Scientist: Here are the two sequences we start from. The target is a PRD domain-containing protein from Lactobacillus gigeriorum, and the binder is a nanobody.
Target: MVLLLSKNAKDLLEKIHDSSLYLKVISFVQGLIDKNQLEPTEIQEKVLVNHLIEMVGRAKNGTALEEVDPVIFSNVSNSSLELADKVVKYIEKNIGKLSESEKYVLSIHFENMIIN
Binder, starting design: QVQLQESGGGLVQAGGSLRLSCAASGRTSSLLAMGWFRKAPGKEREFVAAIFLYDSFEYYADSVKGRFAFSRDNAKNTVYLQMNSLKPEDTAVYYCVASQLNFGLIIRPSAYDYWGQGTQVTVSS

Predicted complex (target, then binder):
């Protein structure tokens, strides 16, 4: 099976010197999507791939995502937050630390796939 | 609780340029995406473009790709749409739109919680 997220990453990764860590994270997230039987639209895939590339970049460079008010995310499902937390933990184990905001912002991407 | 104010519309000759502005006010800290729709007489509202505020990702309808481009002023919660190489078929009322949660279905009007009043763009041949 062709990995849909990695296909959408081609142009964005073209300018990155070493894309191996980016592709590992993208493959991990594709695995989560498949395991949970999520069916993202083509647009949702492109938005998610762009977000993941920027997340990996922030982890590599030690930069932080802008702080978000967690109240905004109070209606995001626990399952979406758990999926986002798995991705954050994967990145932190393999690449570098991320701010708490990363879990919340990423969870929106999963939530939109669920409410399709 | 979010208000959107468009500006920058007007009359321009084919091949010319305009820059639209959309300023957001109110509870803007929760906005995740901003964008533009347009409505020409006798046509349904058409998705034009969107920017994802936390992702720096821009998505354009095929009819405008390569001609229209976003820029933004984060301090003012304002996005700009630079419209180049304008064609008579770009004539429409342009609406600024914003979403707090549902940016995954961005080509549908129902994805956007907030709508501006519209600004007229007229491209003469």
Where does the binder sit?

Colleague: Mostly on target helices, over a greasy patch that includes I43, V47, I72, V105 and I108, with polar N50 and H51 among them. All three CDRs take part, and residues are numbered straight along each chain. Everything we discuss is computed: each change is judged on a modelled complex and how its interface scores, not on a measurement.

Scientist: The first step joins three mutations, F52L/Y59V/G104S. In CDR2, F52 packs against the target's V47 and Y59 against its I43. In CDR3, G104 only grazes Q44 and N112. What's the verdict?

Colleague: Unfavourable, with weaker predicted binding, so the parent stays. The model doesn't settle on a trustworthy pose, so there are no new contacts to read. Two aromatic rings shrink to aliphatic chains here, and lost contact area is a plausible cause, but the three mutations can't be separated.

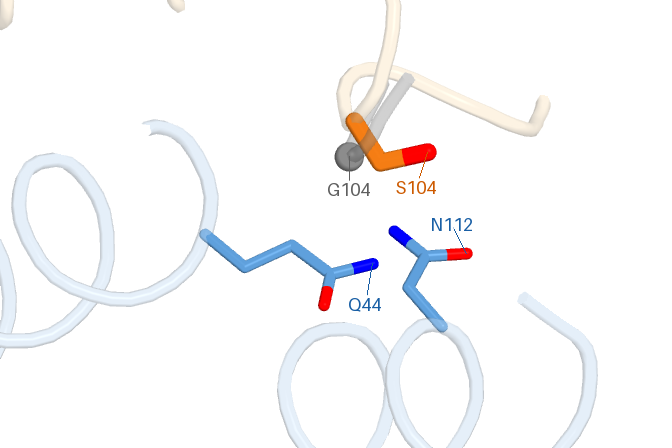
Close-up of G104S, with the old side chain in gray, the new one in orange and the target's Q44 and N112 in blue. Each close-up shows one of several predicted models, with close polar atoms joined by dashes; only those that persist from model to model count as bonds in the text.

Scientist: Next is Y59F alone, which removes only the hydroxyl from the ring that rests on the target's I43. Explain what it does to binding.

Colleague: It leaves predicted binding about unchanged, and the parent stays. F59 still packs on I43. The pose shifts a little: L32 now reaches the target's F73, L105 reaches Q44, and the backbone of G104 hydrogen-bonds to N112. The ring probably matters more here than its hydroxyl.

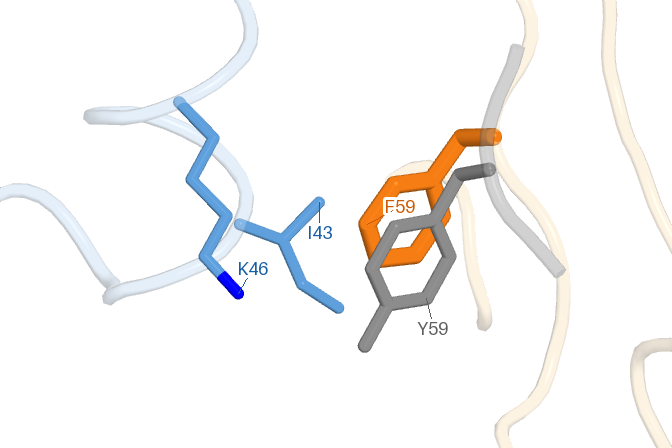
Close-up of Y59F beside the target's I43 and K46.

Scientist: Now F57V/Y59I, both in CDR2. F57 lies against the target's K46, V47 and N50, and Y59 covers I43. In what direction, if any, would this pair move binding?

Colleague: Downward, by prediction, and the parent is kept. No reliable pose emerges, so the new contacts are unknown. Both replacements are greasy but smaller and not aromatic, which suggests that hydrophobic character alone isn't enough. Which of the two costs more, this step can't say.

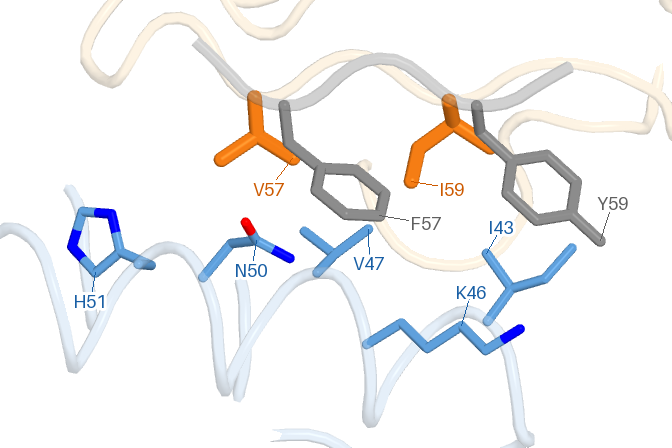
Close-up of F57V/Y59I, with the target's I43, K46, V47, N50 and H51.

Scientist: The next step is F57D/F103Q/I107H. F57 has the contacts you just heard, F103 in CDR3 packs on the target's I108, and I107 brushes I43. Would this likely compromise the binder's hold?

Colleague: Yes, and the predicted loss is large. The parent stays, and again the modelled pose is too uncertain to interpret. All three mutations put polar or charged groups where hydrophobic ones were, and I'd infer that the greasy patch repays them poorly. The blame can't be divided.

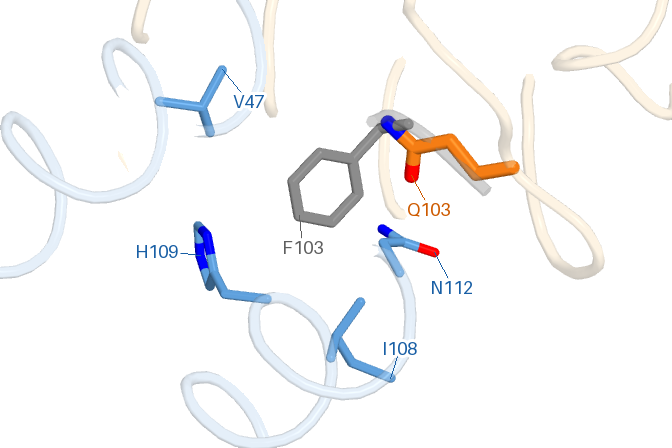
Close-up of F103Q laid onto the parent's pose, with the target's V47, I108, H109 and N112.

Scientist: F103I tests that CDR3 position by itself, trading the ring on the target's I108 for a branched aliphatic chain. Does it weaken binding?

Colleague: No, predicted binding looks much the same, and the parent doesn't change. I103 still packs on I108 and also meets H109. An aliphatic side chain apparently keeps enough greasy contact here, so this position doesn't seem to demand a ring.

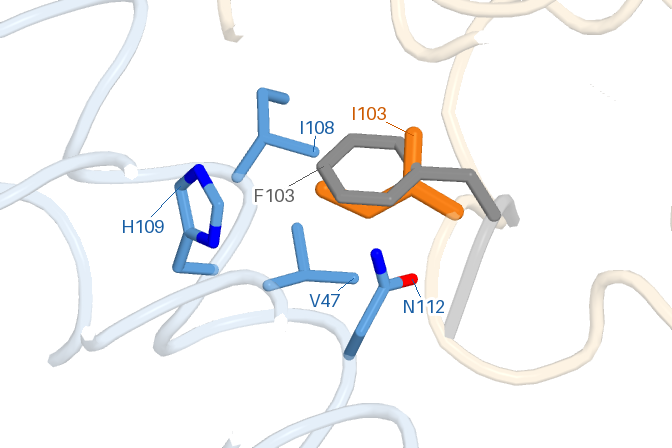
Close-up of F103I near the target's V47, I108, H109 and N112.

Scientist: Then S29R/S56G/F103H. S29 in CDR1 lightly touches the target's I72, S56 in CDR2 lightly touches N50 and E54, and F103 packs on I108. What's the verdict on this one?

Colleague: Neutral: predicted binding is about the same, and the parent stays. R29 makes light contact with D69 and I72, G56 has no lasting contact, and H103 just brushes N112. Elsewhere, Y54 gains packing on H51 and a hydrogen bond to H109 but leaves V68, L32 picks up I72 as S30 drops it, and D55 no longer packs on H51. Gains and losses may roughly cancel.

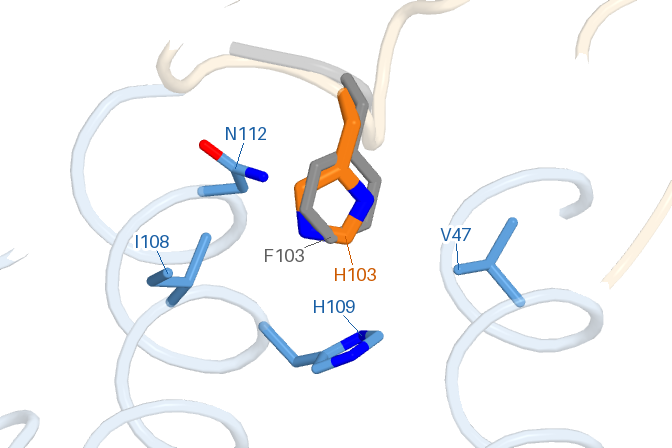
Close-up of F103H, with the target's V47, I108, H109 and N112.

Scientist: S30K/Y54D is next. S30 in CDR1 packs on the target's I72, and Y54 in CDR2 packs on V68 and V105. Explain what the pair does to binding.

Colleague: It impairs predicted binding badly, so the parent is retained. The complex isn't modelled with any confidence. Each mutation sets a charge against hydrophobic target residues, and Y54D also gives up a large ring. That is a likely reason, though the step doesn't show which mutation does the harm.

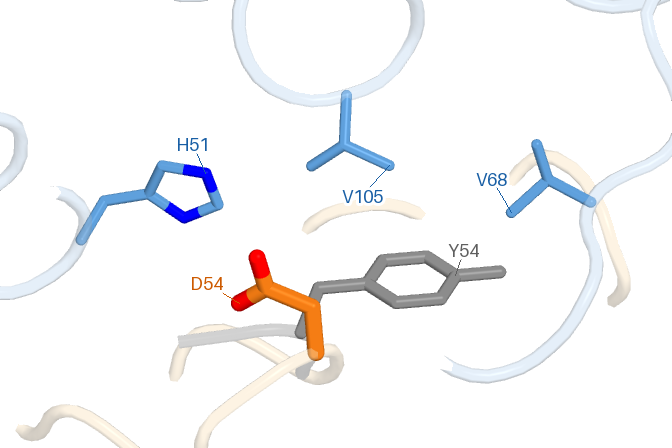
Close-up of Y54D laid onto the parent's pose, with the target's H51, V68 and V105.

Scientist: Now F103Y/L105R in CDR3. F103 packs on the target's I108, while L105 hardly contacts T41. In what direction would this move binding?

Colleague: Upward, by prediction, and this becomes the new parent. Y103 still packs on I108, and its backbone now hydrogen-bonds to N112. R105 lightly touches T41 and N116. L32 and Y54 both take up I72, while S30 lets it go. A tyrosine keeps the ring and adds polarity near a mixed surface, which may help, but the two mutations share the credit.

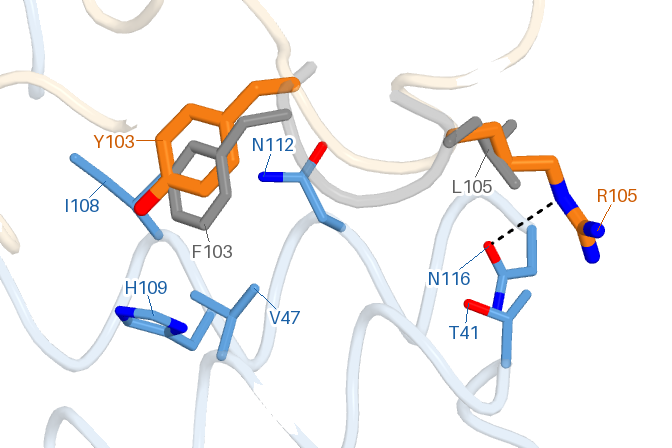
Close-up of F103Y/L105R, with the target's T41, V47, I108, H109, N112 and N116.

Scientist: From that parent, take S29T/D55R. S29 now hydrogen-bonds to the target's D69 and packs on it. D55 in CDR2 hydrogen-bonds to H51 and H109 and packs on H51. Would the change likely compromise the hold?

Colleague: Yes, severely, according to the prediction. The parent stays, and there is no dependable pose to inspect. D55R replaces an acid with a positive charge beside two histidines, which I suspect is the bigger problem, but S29T changes at the same time.

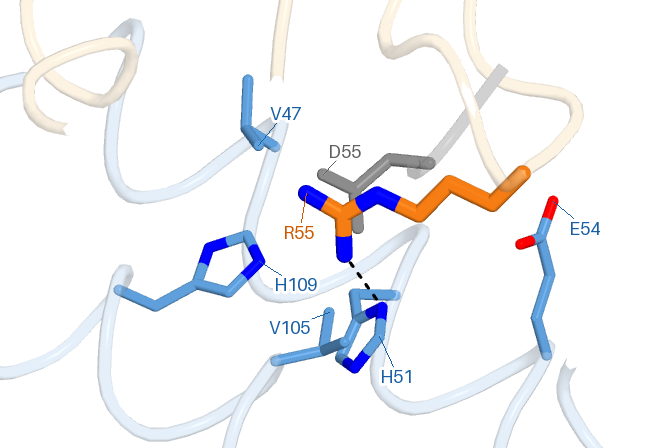
Close-up of D55R near the target's V47, H51, E54, V105 and H109.

Scientist: L32F/R105L/I107L comes next. L32 in CDR1 packs on the target's I72 and I108, R105 grazes T41 and N116, and I107 packs on I43. Does this weaken binding?

Colleague: No, predicted binding is about level, and the parent is unchanged. F32 holds I72 and I108 and adds F73, L105 grazes Q44 and N116, and L107 stays on I43. Y54 loses its packing on I72. Hydrophobic contact survives at 32 and 107, which fits a flat result.

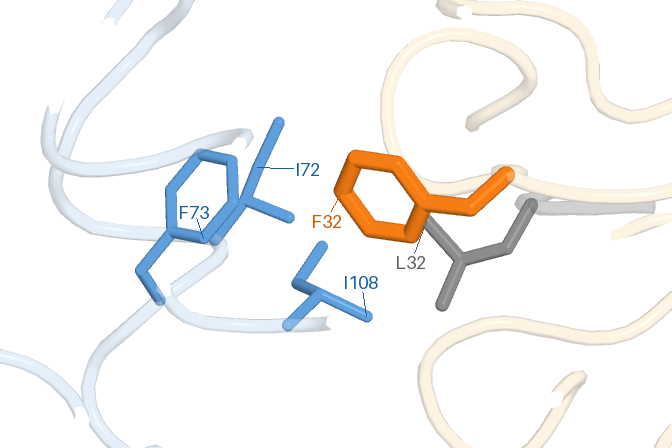
Close-up of L32F, with the target's I72, F73 and I108.

Scientist: Now L32A/D55Y, at two positions we've met: L32 on the target's I72 and I108, and D55 bonded to H51 and H109. What's the verdict?

Colleague: Unfavourable, with much weaker predicted binding. The parent stays, and the pose can't be trusted. L32A strips away most of a greasy side chain, and D55Y removes the acid facing the histidines. Either loss could plausibly hurt, and the step doesn't separate them.

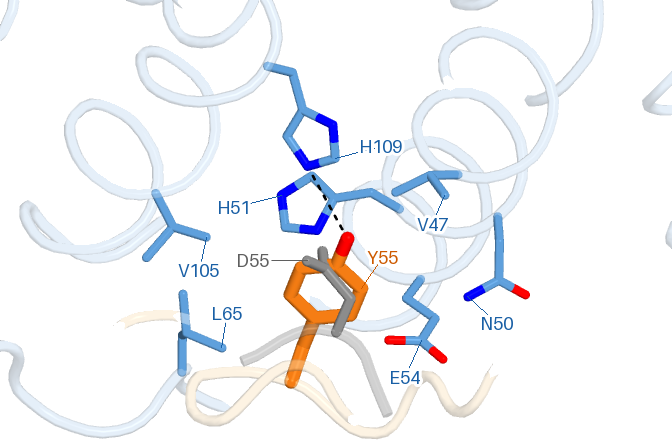
Close-up of D55Y, with the target's V47, N50, H51, E54, L65, V105 and H109.

Scientist: S29R/D55E/I106V follows. S29 bonds to the target's D69, D55 to H51 and H109, and I106 in CDR3 packs on I43. Explain the effect on binding.

Colleague: It enhances predicted binding, and the trio becomes the new parent. R29 forms a salt bridge with D69. E55 keeps the hydrogen bonds to both histidines and packs on V47, H51 and H109, while V106 remains on I43. Opposite charges at 29 and a longer acid at 55 offer a sensible explanation, but no single mutation can claim the gain.

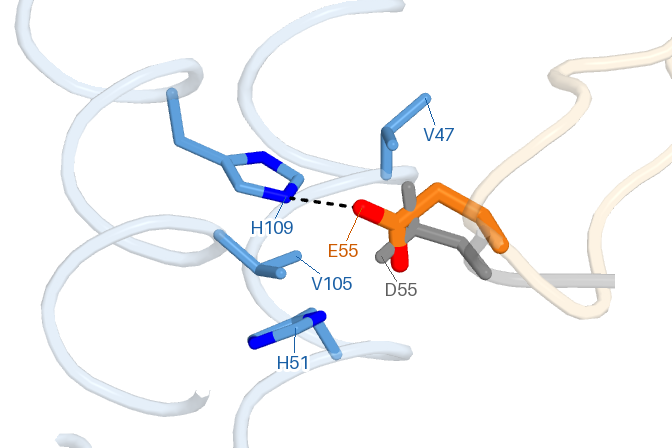
Close-up of D55E beside the target's V47, H51, V105 and H109.

Scientist: Next, S30Q/F57A/V106F. S30 lightly touches the target's V71 and I72, F57 packs on K46, V47 and N50, and V106 packs on I43. In what direction does binding go?

Colleague: Sharply downward in the prediction, so the parent stays. A57 only skims N50, Q30 has no stable contact, and F106 packs on I43 and V47. The pose shifts too: Y59 moves from I43 to V47, and R29 no longer packs on D69. Losing the large ring at 57 is a likely contributor, but not an isolated one.

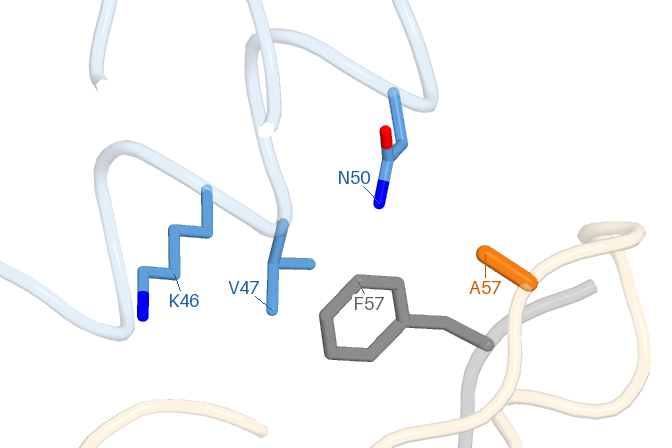
Close-up of F57A, with the target's K46, V47 and N50.

Scientist: Y103F/R105L puts the original CDR3 residues back. In the current parent, the backbone of Y103 hydrogen-bonds to the target's N112, and R105 packs on T41. Would reverting them compromise the hold?

Colleague: Unlikely; the predicted hold stays about the same, as does the parent. F103 keeps the backbone bond to N112 and packs on I108 and H109, while L105 only grazes T41 and N116. The earlier gain from this pair therefore seems to depend on the rest of the design. Either ring appears to serve at 103.

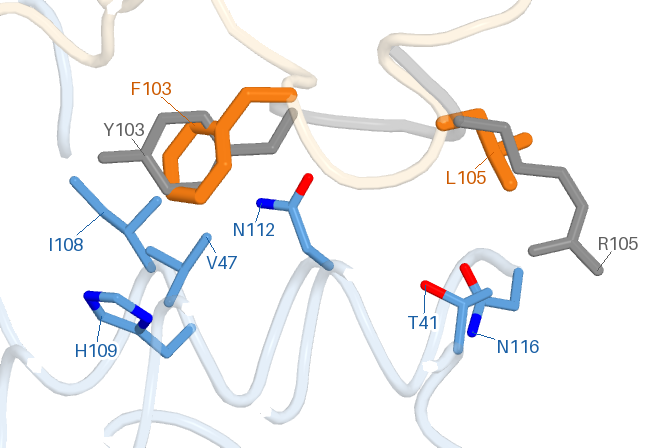
Close-up of Y103F/R105L, with the target's T41, V47, I108, H109, N112 and N116.

Scientist: And F52I, a lone mutation in CDR2, where F52 packs on the target's V47. Does it weaken binding?

Colleague: No, it strengthens predicted binding by a large margin and becomes the new parent. I52 still packs on V47. Around it, Y54 gains V105 and I108 but leaves V68, R29 packs on V71 instead of D69, and L32 drops I108. A compact aliphatic chain may suit V47 better than a ring, though these contacts don't fully explain so large a gain.

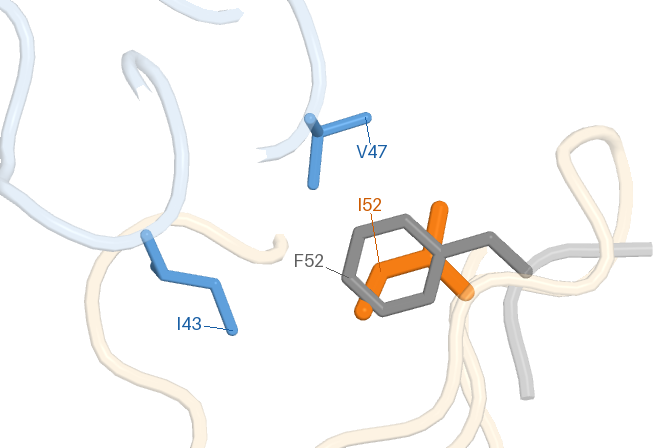
Close-up of F52I, with the target's I43 and V47.

Scientist: So which design comes out best overall?

Colleague: That one, predicted to bind far better than the start. It carries S29R, F52I, D55E, F103Y, L105R and I106V.
Final design: QVQLQESGGGLVQAGGSLRLSCAASGRTRSLLAMGWFRKAPGKEREFVAAIILYESFEYYADSVKGRFAFSRDNAKNTVYLQMNSLKPEDTAVYYCVASQLNYGRVIRPSAYDYWGQGTQVTVSS

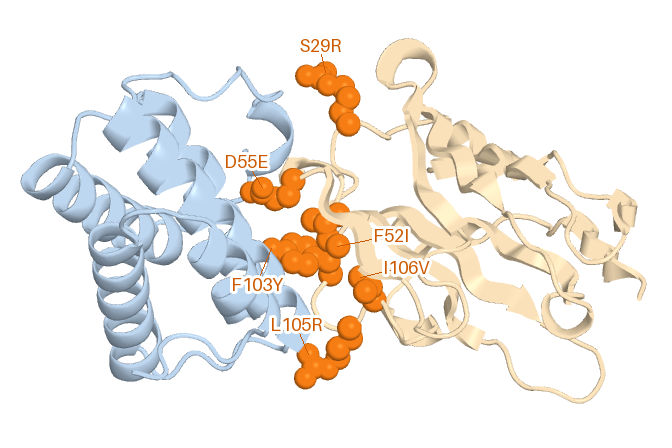
The whole final complex, with the target in pale blue, the binder in pale orange and the side chains that differ from the start as orange spheres.

Scientist: What does this target want from a binder, then?

Colleague: The predictions favor a greasy CDR2 with one acid in it. Position 52 does best with isoleucine on V47; leucine appears only in a losing trio, so it isn't judged alone. Phenylalanine at 57 covers K46, V47 and N50, and every step that replaces it loses, though always with other changes. At 59, keep an aromatic ring on I43: phenylalanine matches tyrosine, while valine and isoleucine appear only in losing combinations. Y54 spans I72, V105, I108 and H109, and aspartate there looks risky.

Scientist: And the acid?

Colleague: That's position 55, facing H51 and H109. Aspartate and glutamate both bond to them, and glutamate is in the better design; arginine and tyrosine both sit in steps that lose heavily. In CDR1, arginine at 29 can pair with D69, and a sizeable hydrophobic residue at 32 covers I72.

Scientist: What about CDR3?

Colleague: It's more forgiving. Position 103 accepts tyrosine, phenylalanine or isoleucine, and 105 tolerates leucine or arginine. Valine or isoleucine at 106 sits well on I43. In the final model, the side chain of N102 bonds to N116 and the backbone of N112, and the backbone of G104 bonds to T41, so both seem worth keeping. Above all, avoid shrinking the CDR2 rings at 57 and 59, or placing charge against the greasy patch. Whether any of these designs really binds is still unknown.